# Antibody variants against a bacterial phosphoribosylglycinamide formyltransferase

Target sequence: MILSMRIITELKEILYAKGLTLKFVAQELEKRLNKPYTLANLSNKLRNETITYREMKLIAEIIGSNLELK

Starting antibody Fv: VH: EVQLVQSGAEVKKPGASVKVSCKASGYTFTSYVIHWVRQAPGQGLEWIGGINPDDGETKYRQKFQGRVTMTADTSTSTVYMELSSLRSEDTAVYYCARLPVKEIGRRYRVVDDVWGQGTLVTVSS VL: DVQVTQSPSSLSASVGDRVTITCRSSQSSRSLSGYNYLSWYLHKPGKAPQLLIYEASNRASGVPDRFSGSGSGTDFTLTISSLQPEDFATYYCMQNLRTPLTFGQGTKVEIK

In silico complex, binder last:
């Protein structure tokens, strides 16, 4: 049993060290999904843990790394 | 053309402050952290800190905590680094930089690193 | 904090030599965030650092293919397959696994 940190906090720490912002990720998701995808959408889904497997796979591709959500 | 352009060289006395600017152009300013790195004469490269220009979040190396302040102005796409209580060992060339990103997936895309030209700060009596 | 240590501190080599520089990271990897976030820079006096390799093995744009990076986890290597006159410089590894970002102490490559 592993107590996970808040997913949005963990993602932001990874992004910061890589030199990226959540805004970058949201913009890349919008391009890859070919539909509107705002920073607020991303933030809410990460906070509420309603982000989908497809979205997480795309985020991993965007940042060149895996992100484990639990 | 993607660029980071820094303000010019500065000469300061010990105890003073210096504020170096770094103006970004050619890319989405709020998508990337801007990092600050310095090199003192005869020394290696040293990370000072960085700023997320979207939300203003800063992170500083411990030795600079309390003496460094980084800010961003999204209306001008400019970040600033202010270093206070200057000492002779703060004499260095200061660089702003954006780190590279490699995307894996549908279309291979690389966002190259970008470095400012450097700003010499000299601290002398 | 993650520390990175380079070896050697300096070396002498001739044009055409194969040069190998190593970087060891003190960080045991975190699951997803710590994997292969190590870069190599070339630095000459009076110029900004020049990125050679990022994320351990990716060559930066415009960098000749004689430069290659390898390694994972804690041990990383920069290799110059055939040293050229313009390659005499100081080389730094840098980790961006987490803040603070840290550079190795540098490796000065000198002409023999």
């Amino acid at each position: 049993m592993i107590l996970s940190m808040r997913i949005i906090t963990e993602l932001k720490e990874i992004l910061y060290a890589k030199g990226l912002t959540l805004k970058f990720v949201a913009q890349e998701l919008e391009k890859r999904l070919n539909k509107p995808y705002t920073l607020a959408n991303l933030s809410n889904k990460l906070r509420n843990e309603t982000i989908t497997y497809r979205e997480m796979k795309l985020i991993a591709e965007i940042i060149g790394s895996n992100l484990e959500l639990k | 053309e993607v660029q980071l352009v820094q303000s010019g060289a500065e000469v300061k006395k010990p105890g003073a402050s210096v504020k170096v600017s770094c103006k970004a152009s050619g890319y989405t300013f709020t998508s990337y952290v801007i990092h600050w790195v310095r090199q003192a004469p005869g020394q290696g490269l040293e990370w000072i800190g960085g700023i997320n220009p979207d939300d203003g979040e800063t992170k500083y190396r411990q030795k600079f905590q309390g003496r460094v302040t980084m800010t961003a102005d999204t209306s001008t796409s400019t970040v600033y680094m202010e270093l206070s209580s200057l000492r002779s060992e703060d004499t260095a060339v200061y660089y702003c930089a954006r780190l590279p990103v490699k995307e894996i997936g549908r279309r291979y895309r690389v966002v190259d690193d970008v470095w400012g030209q450097g700003t010499l700060v000299t601290v002398s009596s | 904090d993650v520390q990175v240590t380079q070896s050697p501190s300096s070396l002498s080599a001739s044009v055409g030599d194969r040069v190998t520089i190593t970087c060891r990271s003190s960080q045991s990897s975190r699951s997803l965030s710590g994997y292969n976030y190590l870069s190599w820079y070339l630095h000459k006096p009076g110029k900004a650092p020049q990125l050679l390799i990022y994320e351990a093995s990716n060559r930066a744009s415009g960098v000749p293919d004689r430069f290659s990076g390898s390694g994972s986890g804690t041990d990383f290597t920069l290799t110059i397959s055939s040293l050229q006159p313009e390659d005499f410089a100081t080389y730094y590894c840098m980790q961006n696994l987490r803040t603070p970002l840290t550079f190795g102490q540098g490796t000065k490559v000198e002409i023999k």

The site on the target, bacterial phosphoribosylglycinamide formyltransferase, centres on a helix end (Y16, A17, K18), a short loop (G19 to T21) and the following helix (K23 to R32). In the starting design, the heavy chain (HC) follows this stretch, while the light chain (LC) meets Y16 to K18. Both also reach a second loop that begins at G64.

Antibody residues carry the prefix HC or LC, and residues without one belong to the target. Numbering is sequential along each chain. Structures and outcomes alike come from a prediction model, so every effect on binding is a plausible estimate that has not been measured. Each variant is compared with the current lead, initially the starting design.

## The light chain at the helix end

LC E55K, in CDR-L2, ranks worse than the starting design and is not kept. The original glutamate forms a salt bridge with target K18, whereas the lysine variant cannot be placed reliably on the target. Exchanging an attractive charge pair for two positive side chains is a likely cause, although there is no dependable structure to confirm it.

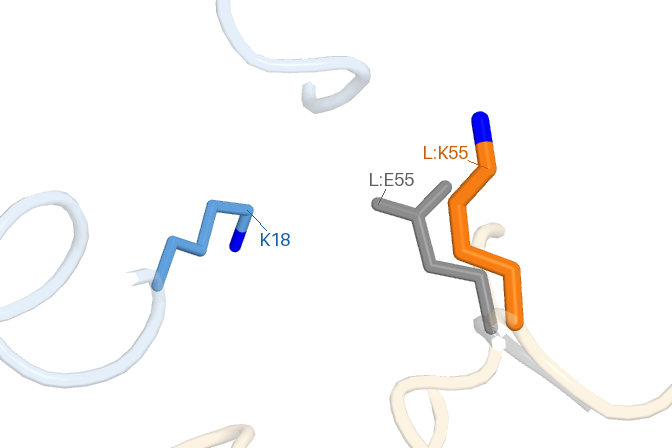
LC E55K beside target K18, with the old side chain in gray, the new one in orange and the target residue in blue. Each close-up shows one of several predicted models, with close polar atoms joined by dashes; a bond that most other predictions lack is treated as absent in the text.

The predicted effect of LC T99F, in CDR-L3, is negative, so the starting design remains the current lead. Threonine rests against target Y16. With phenylalanine, the prediction settles on no trustworthy arrangement, leaving the new contacts unknown. The ring may be too large for the space that the small threonine occupies.

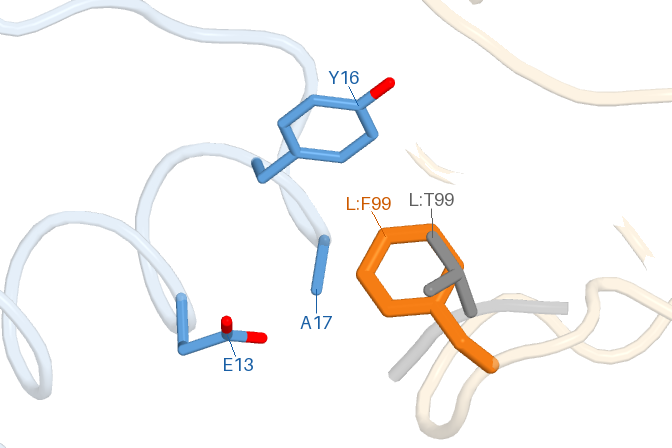
LC T99F with target E13, Y16 and A17.

## The flanks of the site

HC S31N, in CDR-H1, ranks far better and becomes the current lead. Asparagine does what serine did: it hydrogen-bonds through its backbone to target T21, lies against F24 and hydrogen-bonds to Q27. Elsewhere, the salt bridges from HC D55 to K12 and from HC K59 to E13 disappear, as does the contact of LC L32 with E68. The longer amide may fit this surface more closely, but the contacts do not explain so large a gain.

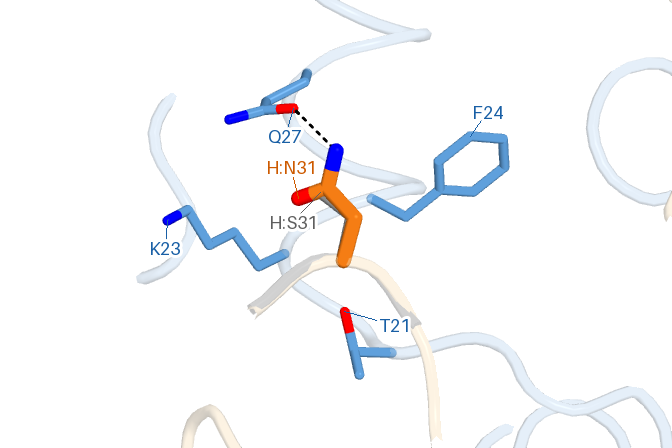
HC S31N with target T21, K23, F24 and Q27.

LC R30L, in CDR-L1, is expected to hurt and is set aside. In the current lead, the arginine lies along target E10 and forms a salt bridge with it. Leucine, shorter and uncharged, finds no consistent partner, and the bridge between LC E55 and K18 is also lost. This suggests that the position benefits from a long, positive side chain near the acidic E10.

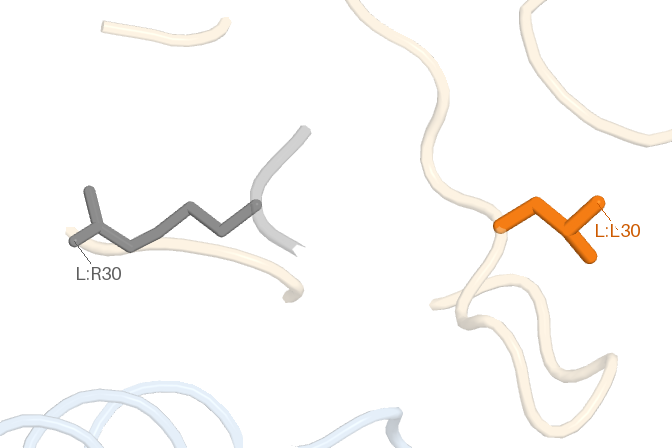
LC R30L, with the old binder overlaid on the new pose and no target residue near enough to be drawn.

HC K102S, in CDR-H3, has a strongly negative predicted effect, and the lysine stays. Lysine only grazes target I63 and G64, and serine still brushes I63, so the local contacts explain little. The larger changes are remote: HC E57 leaves Y16 and HC E103 loses its salt bridge with R32, although HC K59 regains its bridge to E13. The lysine may act indirectly, by influencing how the loop sits.

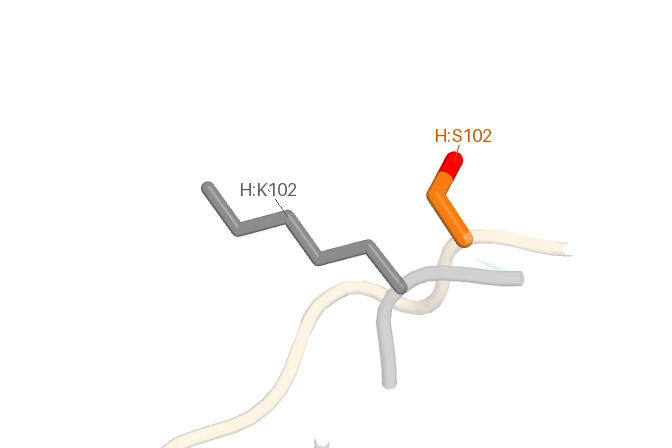
HC K102S, with no target residue close enough to be shown.

LC G34V, in CDR-L1, ranks better and is carried forward alongside HC S31N. Glycine makes no lasting contact with the target, while valine settles against I14. LC R30 now also reaches I14, LC S31 forms a backbone-to-backbone hydrogen bond with K70, and HC R107 meets R32. A compact nonpolar side chain plausibly covers an unused hydrophobic patch and helps seat the surrounding loop.

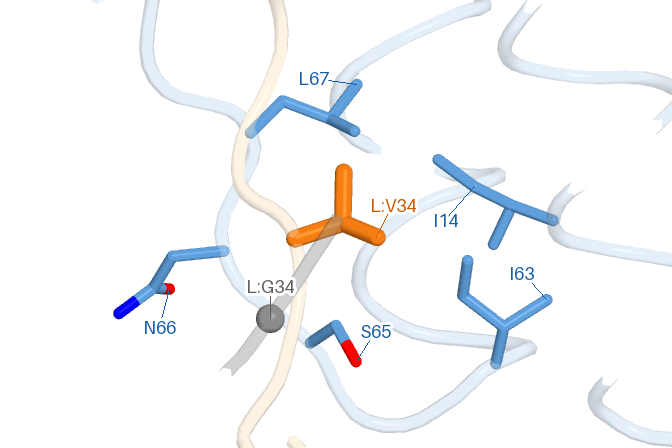
LC G34V with target I14, I63, S65, N66 and L67.

## Around target Y16 to G19

HC V33W, in CDR-H1, ranks far worse than the current lead and is dropped. Valine touches target Y16 and G19, and its backbone hydrogen-bonds to that of G19. Tryptophan keeps these interactions, touches L20 and bonds to the L20 backbone, but the antibody shifts on the target. HC H35 and LC L101 come against Y16, while HC G50 and HC I51 lose their backbone hydrogen bonds to it and HC Y32 leaves F24. The bulky indole appears to gain its contacts by displacing a better arrangement.

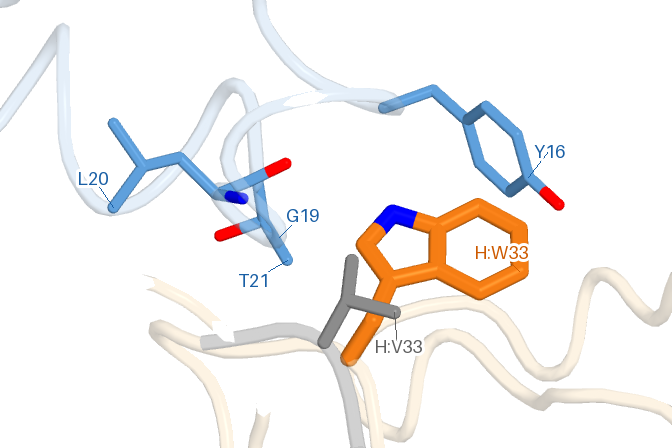
HC V33W with target Y16, G19, L20 and T21.

For HC G50A, in CDR-H2, the predicted effect is negative, and glycine is retained. Alanine preserves the backbone hydrogen bond to target Y16 and adds a nonpolar contact with it. HC N52 also engages Y16, but HC K59 loses its backbone bond to that residue, and the contacts of HC R107 with R32 and LC R30 with I14 lapse. Even a methyl group may be enough to disturb the seating of the tyrosine.

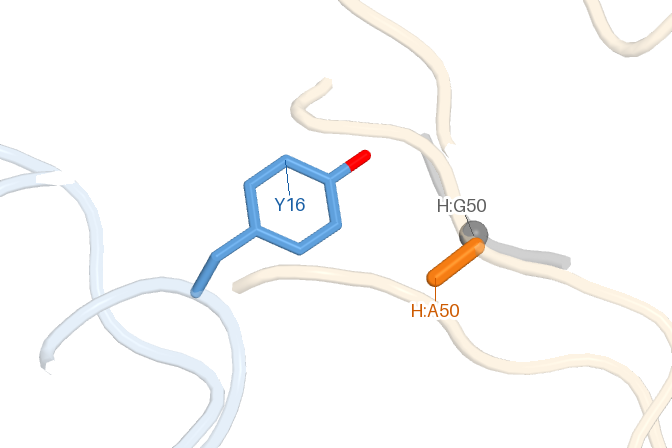
HC G50A with target Y16.

LC E55W is expected to hurt considerably and is not adopted. Tryptophan gives up the salt bridge with target K18 and leans on G64 instead. LC Y37 and LC T99 gain contacts with K18 and A17, respectively, while HC E103 parts from I62 and HC R107 from R32. Both lysine and tryptophan rank below glutamate here, which points to the negative charge facing K18 as the useful feature.

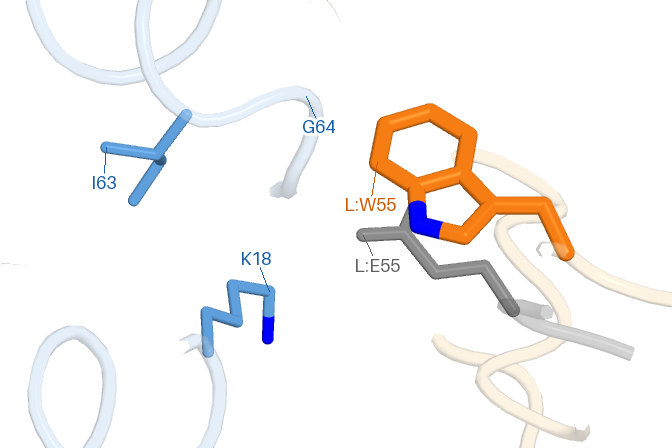
LC E55W with target K18, I63 and G64.

LC N96Q, in CDR-L3, ranks worse, leaving the current lead unchanged. Either amide hydrogen-bonds to the backbone of target A17. The differences lie in CDR-H3, where HC E103 loses its salt bridge with R32 and its contact with I62, and HC I104 loses its backbone pairing with E61. Keeping the same bond with a longer side chain may force a small adjustment that carries over to the heavy chain.

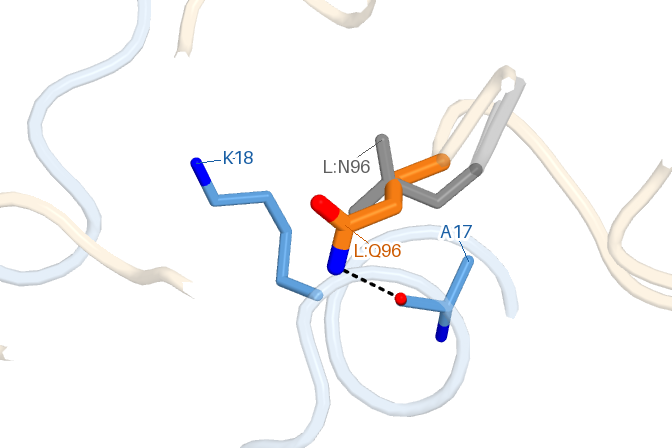
LC N96Q with target A17 and K18.

The replacement HC K59V, in CDR-H2, ranks far worse and is discarded. Like lysine, valine sits against target Y16 and hydrogen-bonds to it through the backbone. Farther away, LC Y37 gains contact with K18, while HC R107 leaves R32 and LC R30 leaves I14. These changes do not readily account for the size of the drop, though a short, branched, neutral side chain may be a poor substitute for a flexible, charged one.

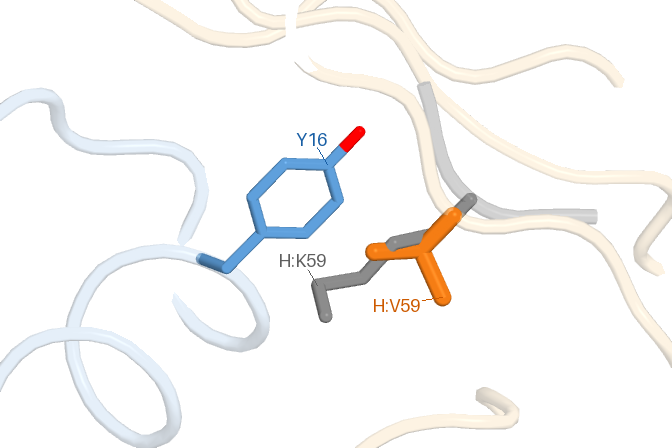
HC K59V with target Y16.

## CDR-H1 along target T21 to Q27

HC N31G has a negative predicted effect, so asparagine stays. Glycine maintains the backbone hydrogen bonding to target T21 but has no side chain to touch F24 or bond to Q27. HC T30 also loses its hydrogen bond to K23, which pairs with HC D54 instead. The side chain at this position thus seems to contribute beyond the backbone, and glycine may also loosen the loop.

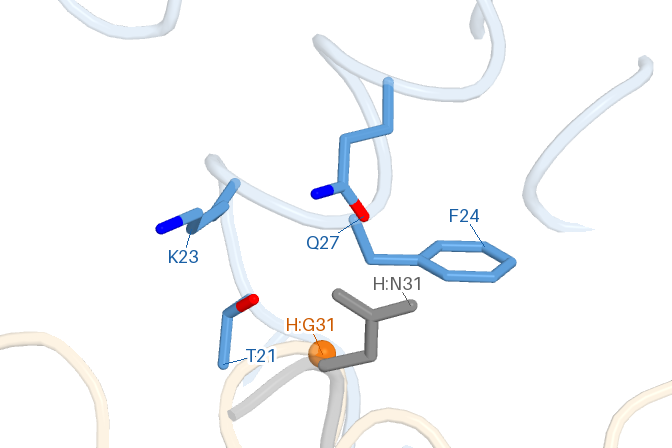
HC N31G with target T21, K23, F24 and Q27.

At the neighbouring position, HC T30R is expected to hurt and is not carried forward. The backbone bond to target T21 survives, but threonine's hydrogen bond to K23 gives way to simple contact. A salt bridge forms between HC D55 and K12, while CDR-H3 loses contacts with R32, E61 and I62. A hydroxyl can accept a hydrogen bond from lysine, so it probably suits K23 better than another positive group does.

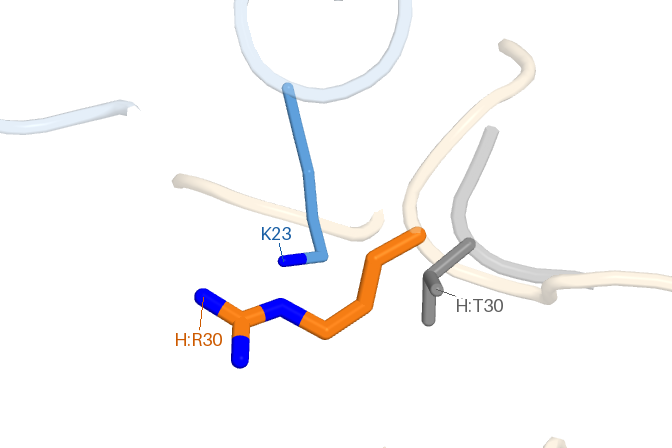
HC T30R with target K23.

## The CDR3 loops

LC T99Y ranks far worse, and the current lead keeps its threonine. Tyrosine lies against target E13 instead of Y16. HC I51 loses its backbone hydrogen bond to Y16, and the contacts of HC R107 with R32 and LC R30 with I14 also go. Together with the phenylalanine variant, this suggests that an aromatic ring fits poorly on this side of Y16.

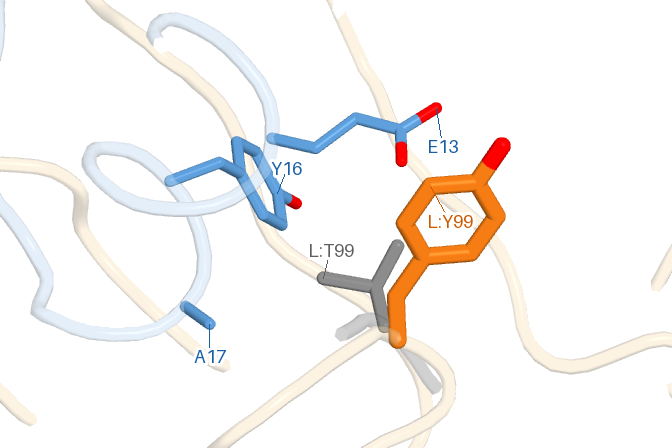
LC T99Y with target E13, Y16 and A17.

The predicted effect of HC V101H, in CDR-H3, is positive, making this variant the current lead. Valine touches target L20 and I63. Histidine keeps L20, trades I63 for F24 and hydrogen-bonds to the backbone of I62. Further along the loop, HC R106 gains contact with L58, plus a backbone hydrogen bond and a salt bridge to E61. The imidazole probably suits this spot because it offers both a flat face for nonpolar side chains and a polar edge for the backbone.

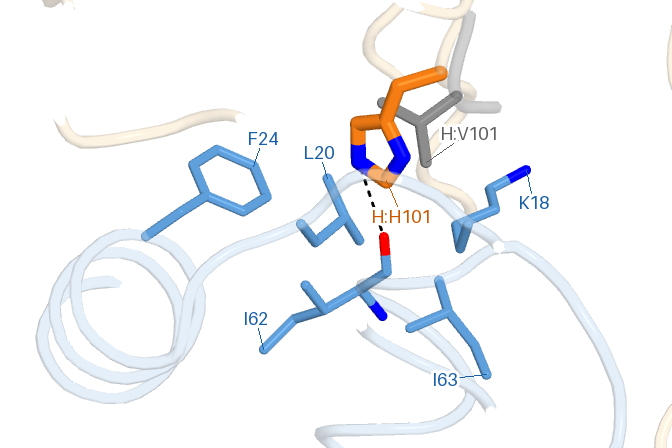
HC V101H with target K18, L20, F24, I62 and I63.

## The interface as a whole

The best design overall is HC S31N + HC V101H + LC G34V. It ranks far better than the starting design, and its interface is predicted with confidence.

Final antibody Fv: VH: EVQLVQSGAEVKKPGASVKVSCKASGYTFTNYVIHWVRQAPGQGLEWIGGINPDDGETKYRQKFQGRVTMTADTSTSTVYMELSSLRSEDTAVYYCARLPHKEIGRRYRVVDDVWGQGTLVTVSS VL: DVQVTQSPSSLSASVGDRVTITCRSSQSSRSLSVYNYLSWYLHKPGKAPQLLIYEASNRASGVPDRFSGSGSGTDFTLTISSLQPEDFATYYCMQNLRTPLTFGQGTKVEIK

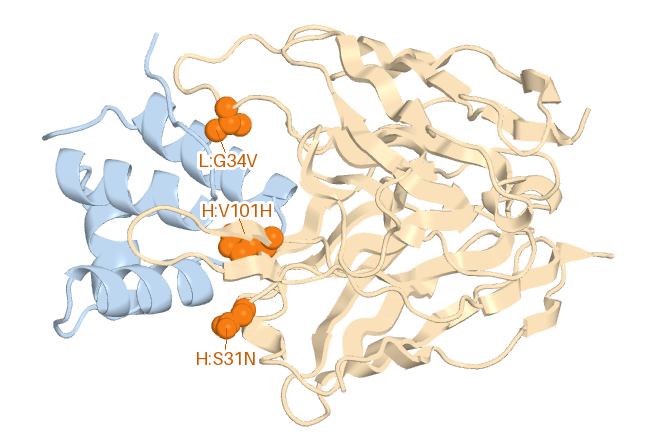
The final complex, with the target in pale blue, the binder in pale orange and the side chains that differ from the start as orange spheres.

The predictions favor a close fit around target Y16, provided by valine at HC 33, glycine at HC 50, lysine at HC 59 and threonine at LC 99. Next to it, they favor the short amide of asparagine at LC 96 for the A17 backbone and an acidic side chain at LC 55 for K18. Along T21 to Q27, modest polar side chains do best, with threonine at HC 30 and especially asparagine at HC 31.

On the hydrophobic surfaces to either side, the preferred residues are a compact valine at LC 34, against I14 and L67, and a histidine at HC 101, which covers L20 and F24 while bonding to the I62 backbone. The long basic residues at LC 30 and HC 102 are worth keeping, although the role of the latter is less clear.

The predictions disfavor added bulk at HC 33, HC 50 and LC 99, a longer amide at LC 96, glycine at HC 31 and a positive charge facing K18 or K23. Extra local contacts are a poor guide on their own, because variants that gain them while unsettling the hydrogen bonds around Y16 are expected to bind less well.